Q: The target is a DUF1858 domain-containing protein from Anaerolineales: MIQPTITSEMTVFDVLDQVPGAIELFQQHGVNPTGECAFFTRQIRLKDTPERCHVVDLDKLILKLNVAIHEKDVADK

The starting antibody Fv, numbered sequentially along its heavy chain (HC) and light chain (LC), is: VH: QVQLKESGPGLVAPSQSLSITCTVSGFSLTSSVMSWIRQPPGKGLEWLGVISGSGFIIYNSAFLSRLSISKDNSKSQVFLKMNSLQTDDTAIYYCVRPKGTSLGVWGAGTTVTVSS VL: DVLMTQTPLSLPVSLGDQASISCRSSQSLLYVRGIYLLEWYLQKPGQSPQLLIYKASNRASGVPDRFSGSGSGTDFTLKINRVEAEDLGLYYCFQSAYPPFTFGGGTKLEIK

Here is the predicted structure of the unmutated complex.
């Protein structure tokens, strides 16, 4: 069983900082993390984003984030 | 049209509590962030805290022990409560509706004077 | 807490002069992807503050193009190309990169 790099316990800011293209991925899921939610991204975890930042389909977003960070890891090798 | 109106006690004795109500119109509190900011006389601006549409709150840590922010979505009201007032809490208190990352629409403010 | 240091405290000018106000933060205001969460506000006497510049360099809607913001990291500047009487008042920088969000101490732009 492969542990995902990006988990629902991570803060939104940590994800934005680590994952290439994360801003666009959040936007595809209903929120602009450089807009109004930016006040909270250091405090809010991914698991809280459907309620607090109106993220649509969080499970799919996490999958996309893990794909994106995996592609970065391969390119860095 | 977005409007914000603060209503507060005006004069308060030291050691007492402050309660300020911000009544809003032109938007829903369930979908908007609200912030509180104050300005002591002849001094700069001081951010107090922010409450999200869903009710998540971040306070300025300098006030954490004595500050409470809450809201009533059905009444379109946001509340500020501050305990243990001292004379240096004298200020104009503003409610603010942020837009994006900026402090967007400001109320006119309400002056609170803490004096015996 | 992020300390925001504004200079000068008072800036006397003649109308038509260029004015420059500095804001320095105690740590980088970088948020993500080159976005700096640094803003400039003008407070005219008896009024609430009004937004001039957001994300370090973007003019807010309705702000004249004589206002410009620049900077990165910890060092930011507001410039007014040709000062007009309506530009007089108190200028504040503000950061929303790190809670608690903090303002600079203010700069009074006044006629000399």
């Amino acid at each position: 069983m492969i542990q995902p790099t990006i988990t629902s316990e991570m803060t939104v800011f940590d994800v934005l900082d680590q994952v290439p293209g994360a801003i666009e991925l959040f936007q595809q899921h209903g929120v602009n993390p450089t807009g109004e939610c930016a006040f909270f991204t250091r405090q809010i975890r991914l698991k809280d984003t459907p309620e607090r930042c109106h993220v649509v389909d969080l499970d799919k977003l996490i999958l996309k984030l893990n794909v994106a960070i995996h592609e970065k890891d391969v390119a860095d090798k | 049209q977005v409007q914000l109106k603060e209503s507060g006690p005006g004069l308060v004795a030291p050691s007492q509590s402050l309660s300020i109500t911000c009544t809003v119109s032109g938007f829903s509190l369930t979908s908007s962030v609200m912030s509180w900011i104050r300005q002591p006389p002849g001094k700069g601006l001081e951010w107090l805290g922010v409450i999200s549409g869903s009710g998540f709150i971040i306070y300025n840590s300098a006030f954490l022990s004595r500050l409470s922010i809450s809201k009533d979505n059905s009444k379109s009201q946001v509340f500020l409560k501050m305990n243990s007032l001292q004379t240096d809490d004298t200020a104009i208190y503003y409610c603010v509706r942020p837009k994006g990352t900026s402090l967007g629409v400001w109320g006119a403010g309400t002056t609170v004077t803490v004096s015996s | 807490d992020v300390l925001m240091t504004q200079t000068p405290l008072s800036l006397p000018v003649s109308l038509g002069d260029q004015a420059s106000i500095s804001c320095r933060s105690s740590q980088s205001l970088l948020y993500v992807r080159g976005i700096y969460l640094l803003e400039w506000y003008l407070q005219k006497p008896g009024q609430s503050p009004q937004l001039l510049i957001y994300k370090a360099s973007n003019r807010a809607s309705g702000v004249p193009d004589r206002f410009s913001g620049s900077g990165s990291g910890t060092d930011f500047t507001l410039k007014i190309n040709r000062v007009e009487a309506e530009d007089l008042g108190l200028y504040y920088c503000f950061q929303s990169a790190y809670p608690p969000f903090t303002f600079g101490g203010g700069t009074k732009l006044e006629i000399k």

A: Every structure here, and every gain, loss or tie in binding, is computed rather than measured.

Q: What does the LC mutation R33F do?

A: Predicted affinity decreases. LC Arg33, in CDR-L1, lies against target Ile23 and forms a salt bridge with target Glu24. Phenylalanine cannot pair with that charge, a likely cause, though the candidate has no reliable pose to confirm it.

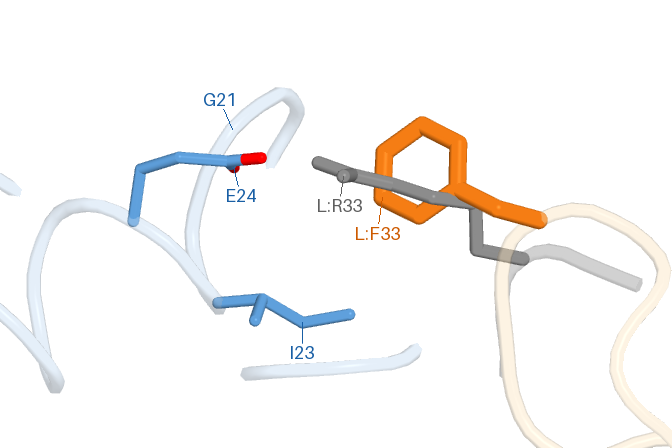
LC R33F overlaid on the earlier pose near target Ile23 and Glu24, with the old side chain gray, the new one orange and target residues blue. Only one of the repeated predictions is pictured each time, with dashes for its possible hydrogen bonds; the text goes by what most predictions agree on, which may be fewer bonds.

Q: How about HC S52Y and P98G with LC S96I and Y98N?

A: The modelled interaction gets much weaker. In the starting design, HC Ser52 meets target Phe40, HC Pro98 and LC Ser96 flank target Phe39, and LC Tyr98 rests on target Arg42. The new pose is uncertain, but such large changes in size may spoil the fit around the target's rings.

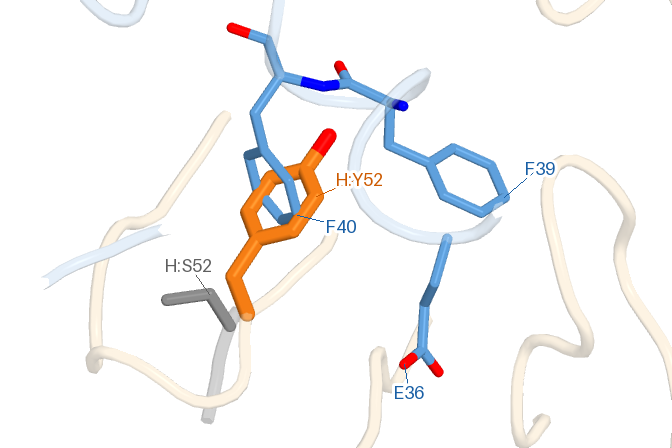
HC S52Y overlaid on the earlier pose near target Glu36, Phe39 and Phe40.

Q: And HC S32K, S52G and F56I with LC F101T?

A: That brings a large predicted loss. HC Phe56, in CDR-H2, normally spans target Phe40, Gln43, Ile44 and Arg52, while LC Phe101 contacts target Phe39. Removing both rings could cost much packing, but HC Ser52 and the peripheral HC Ser32 change too, and no dependable pose emerges.

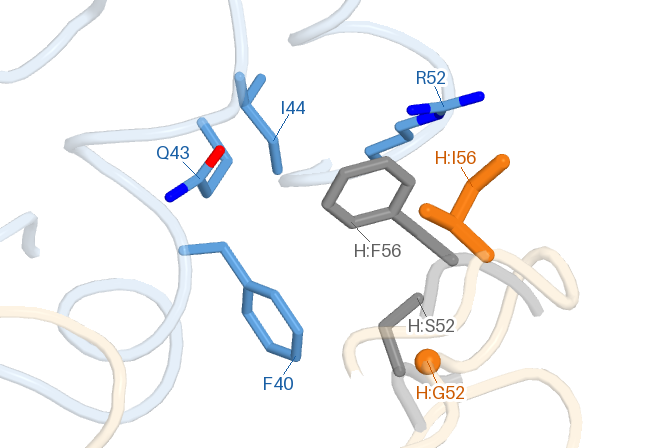
HC F56I and S52G overlaid on the earlier pose near target Phe40, Gln43, Ile44 and Arg52.

Q: What happens with HC F56N and G100Q plus LC V32G and K55R?

A: The candidate is predicted to bind worse. Its placement is unresolved, but it gives up HC Phe56 and also LC Val32, which sits against target Phe13 and Leu16. That loss of hydrophobic surface may matter more than the other mutations, at positions that only graze the target.

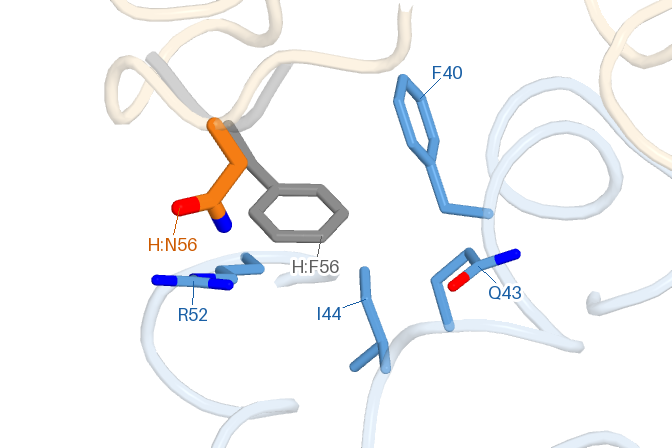
HC F56N overlaid on the earlier pose near target Phe40, Gln43, Ile44 and Arg52.

Q: What about HC P98Y and T101R with LC V32T and P99Q?

A: It comes out behind in the prediction. HC Tyr98 still meets target Phe39, and LC Thr32 keeps valine's contacts while adding target Asp17. New hydrogen bonds join HC Arg101 to the backbone of target Ala38 and Phe39, LC Gln99 to target Gln43, and CDR-H2 to target Glu36.

However, the pose shifts. HC Phe56 leaves target Ile44, and LC Tyr31 loses target Thr34 and its hydrogen bond to the target's Pro33 backbone. The new bonds apparently fail to compensate.

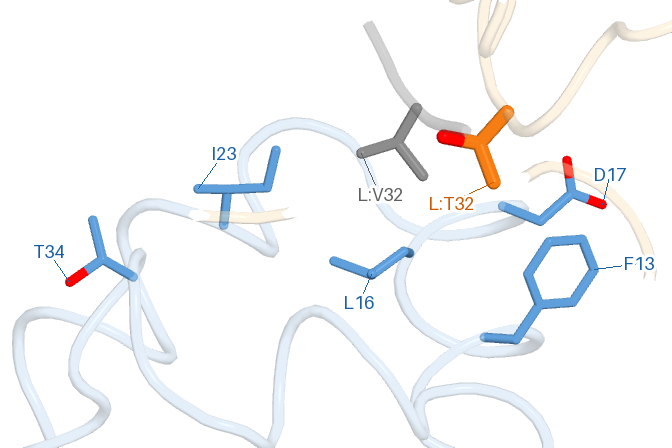
LC V32T near target Phe13, Leu16, Asp17, Ile23 and Thr34.

Q: How does HC F56Y fare together with HC S102V?

A: Predicted affinity decreases sharply, and the pose is unreliable. Tyrosine adds a hydroxyl to the ring lying on target Phe40 and Ile44, while valine adds bulk where HC Ser102 skims target Phe39. Either could crowd the interface.

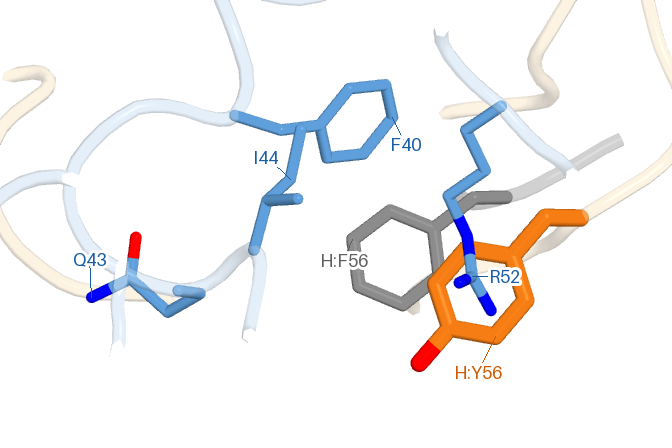
HC F56Y near target Phe40, Gln43, Ile44 and Arg52.

Q: And HC S54L and G100N with LC Y98L and F101L?

A: The modelled interaction gets weaker, with no trustworthy pose. Leucines replace the LC rings on target Arg42 and Phe39, and the small HC serine against target Arg52. The shapes may fit less well, but no single mutation can be blamed.

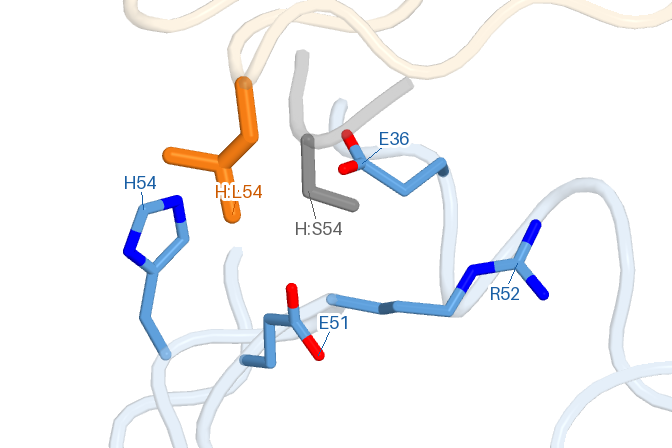
HC S54L near target Glu36, Glu51, Arg52 and His54.

Q: What does HC V50I do?

A: It gives a predicted gain, and this candidate becomes the current lead. HC Val50, in CDR-H2, contacts target Phe40, whereas isoleucine reaches Phe39 as well. The extra carbon probably fills space beside these hydrophobic rings.

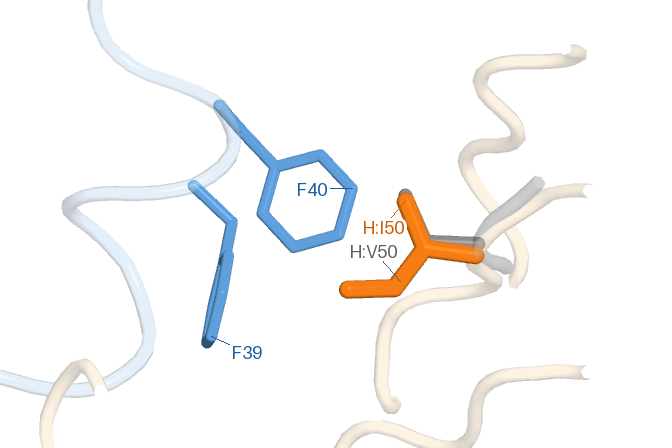
HC V50I near target Phe39 and Phe40.

Q: What if HC G100D is added?

A: Predicted affinity is essentially unchanged, so the current lead stays. In that lead, HC Gly100 of CDR-H3 forms a backbone-to-backbone hydrogen bond with target Glu36. Aspartate keeps this bond, which needs no particular side chain.

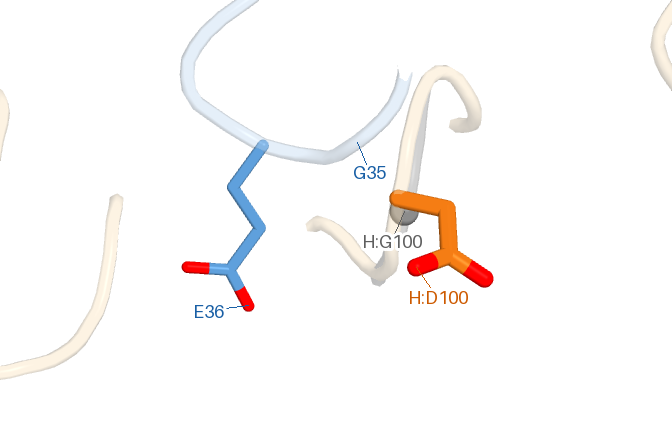
HC G100D near target Gly35 and Glu36.

Q: And HC G100D together with HC S102A?

A: The pair comes out ahead in the prediction, and both are carried forward. The bond to target Glu36 persists, HC Ala102 only brushes target Phe39 as serine did, and LC Tyr98 gains a hydrogen bond to target Arg42. Since G100D alone is neutral, the benefit appears to come from S102A or the combination, though the local contacts do not explain it.

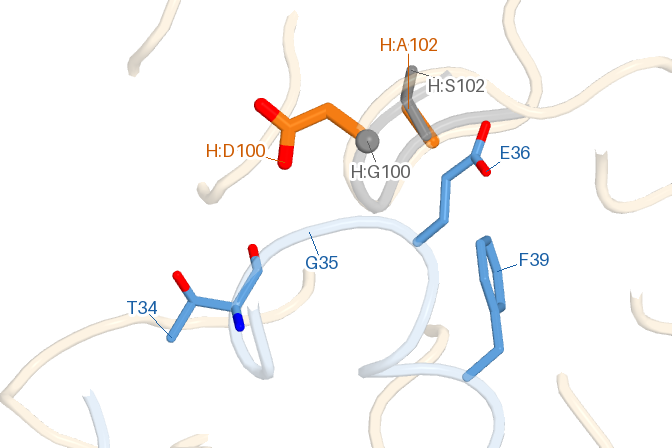
HC G100D and S102A near target Thr34, Gly35, Glu36 and Phe39.

Q: What about HC I51M and S52N with LC A60F and P100T?

A: Predicted affinity increases, making this the current lead. HC Asn52 retains serine's contact with target Phe40, and its longer polar side chain adds a hydrogen bond to the target's Arg52 backbone. HC position 51 stays marginal, and neither LC position steadily touches the target. The new bond is a plausible cause, but S52N is not isolated.

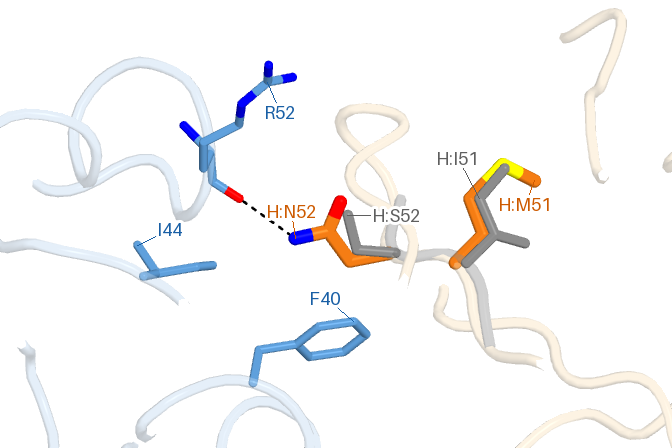
HC S52N and I51M near target Phe40, Ile44 and Arg52.

Q: How do LC Y31G, L37I, A97P and F101K fare?

A: The candidate is predicted to bind far worse. LC Tyr31 lies against target Phe13, Thr34 and Ala38, and hydrogen-bonds to target Thr41 and the Pro33 backbone. Glycine loses nearly all of this, probably the main cost.

LC Ile37 loses a faint contact, LC Pro97 keeps the backbone bond to target Arg42, and LC Lys101 still meets target Phe39. New bonds from LC Lys101 and Leu30 come with HC losses at target Gly35, Glu36 and Phe40.

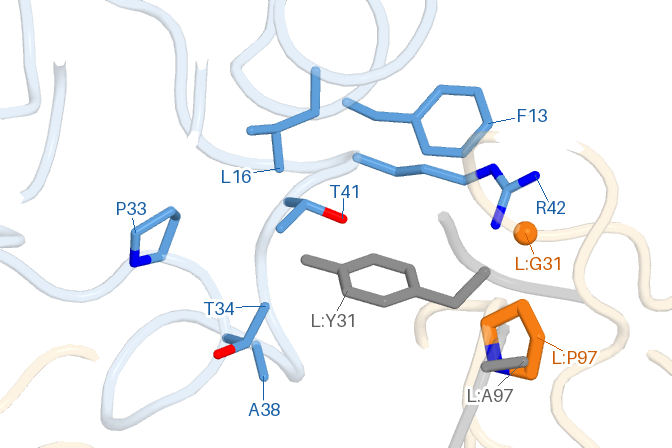
LC Y31G and A97P near target Phe13, Pro33, Thr34, Ala38, Thr41 and Arg42.

Q: And HC P98W with LC Y31Q?

A: The predicted loss is large, and the pose cannot be trusted. Glutamine can hydrogen-bond but lacks the broad ring of LC Tyr31, and tryptophan may be too bulky where HC Pro98 meets target Phe39.

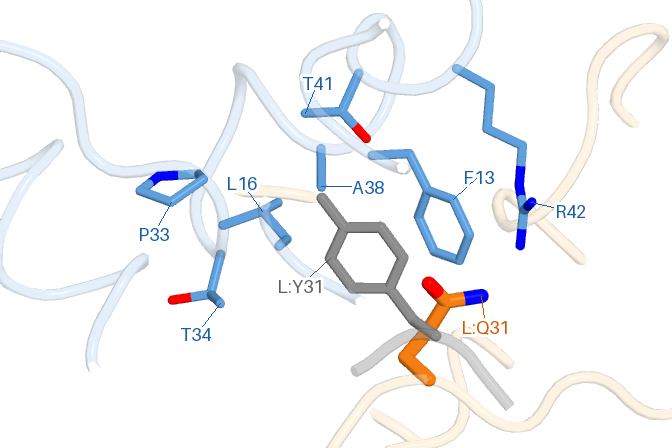
LC Y31Q overlaid on the earlier pose near target Phe13, Pro33, Thr34, Ala38 and Thr41.

Q: What does LC Y98F do?

A: The modelled interaction holds about level, and the current lead keeps tyrosine. Phenylalanine loses the hydrogen bond to target Arg42 but still lies against it, suggesting that the hydroxyl adds little.

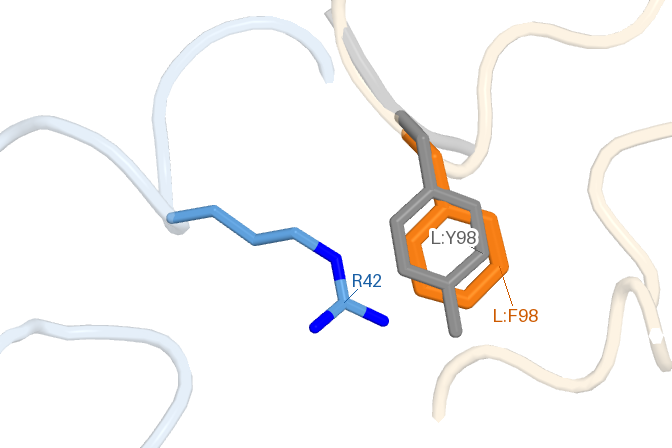
LC Y98F beside target Arg42.

Q: How about HC S54G with LC P99E?

A: Predicted affinity decreases. HC Ser54 contacts target Arg52 and hydrogen-bonds to its backbone, and glycine does neither. LC Glu99 only grazes target Gln43, forming no salt bridge with nearby target Arg42, and LC Tyr98 loses its hydrogen bond. Either mutation could contribute.

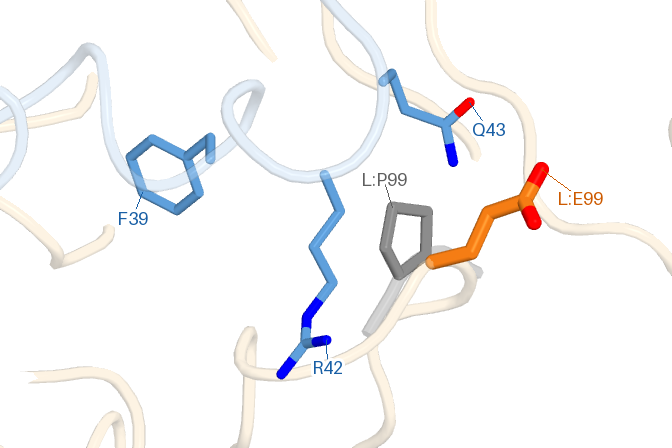
LC P99E near target Phe39, Arg42 and Gln43.

Q: And HC I58L, D100G and A102S with LC Y98H?

A: This candidate falls behind in the prediction. HC Leu58 keeps isoleucine's contacts with target Phe40 and Gln43, but the smaller LC His98 hardly reaches target Arg42. The other mutations undo the earlier favorable pair, and the backbone bond to target Glu36 disappears. The reversal and the lost ring contact may both matter.

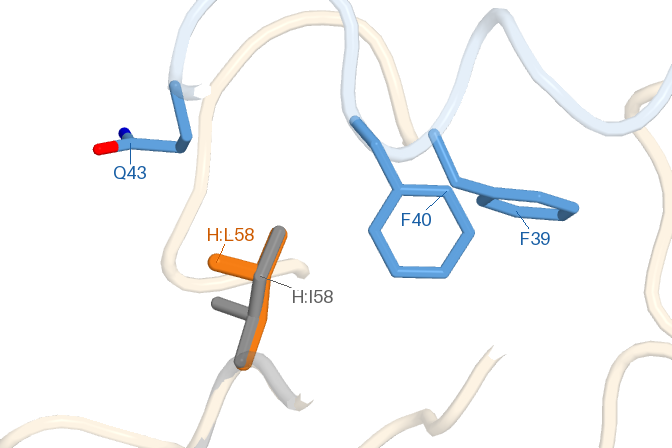
HC I58L near target Phe39, Phe40 and Gln43.

Q: Which design is best overall?

A: The current lead, carrying HC V50I, I51M, S52N, G100D and S102A with LC A60F and P100T. It has a confidently modelled interface and is predicted to bind far better than the starting design.

Its sequence is: VH: QVQLKESGPGLVAPSQSLSITCTVSGFSLTSSVMSWIRQPPGKGLEWLGIMNGSGFIIYNSAFLSRLSISKDNSKSQVFLKMNSLQTDDTAIYYCVRPKDTALGVWGAGTTVTVSS VL: DVLMTQTPLSLPVSLGDQASISCRSSQSLLYVRGIYLLEWYLQKPGQSPQLLIYKASNRFSGVPDRFSGSGSGTDFTLKINRVEAEDLGLYYCFQSAYPTFTFGGGTKLEIK

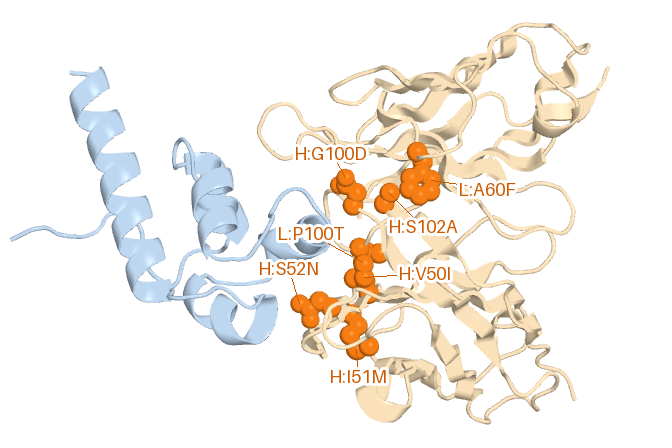
The final complex, with the target pale blue, the binder pale orange and side chains that differ from the start as orange spheres.

Q: What does this target want from a binder?

A: The predictions favor close hydrophobic packing around target Phe39 and Phe40, from HC Ile50, Phe56, Ile58 and Pro98 and LC Phe101. They also favor LC Tyr31 and Val32 against target Phe13, a positive LC residue 33 facing target Glu24, and tyrosine or phenylalanine at LC 98 against target Arg42. The best design places small polar residues, HC Asn52 and Ser54, at the target's Arg52 backbone, and pairs HC Asp100 with Ala102.

The predictions argue against removing the LC Arg33 charge, stripping interface rings, adding bulk at HC 98, or gaining hydrogen bonds at the expense of existing packing. Apart from the first, these warnings rest on combined mutations, so they are less certain for any one position.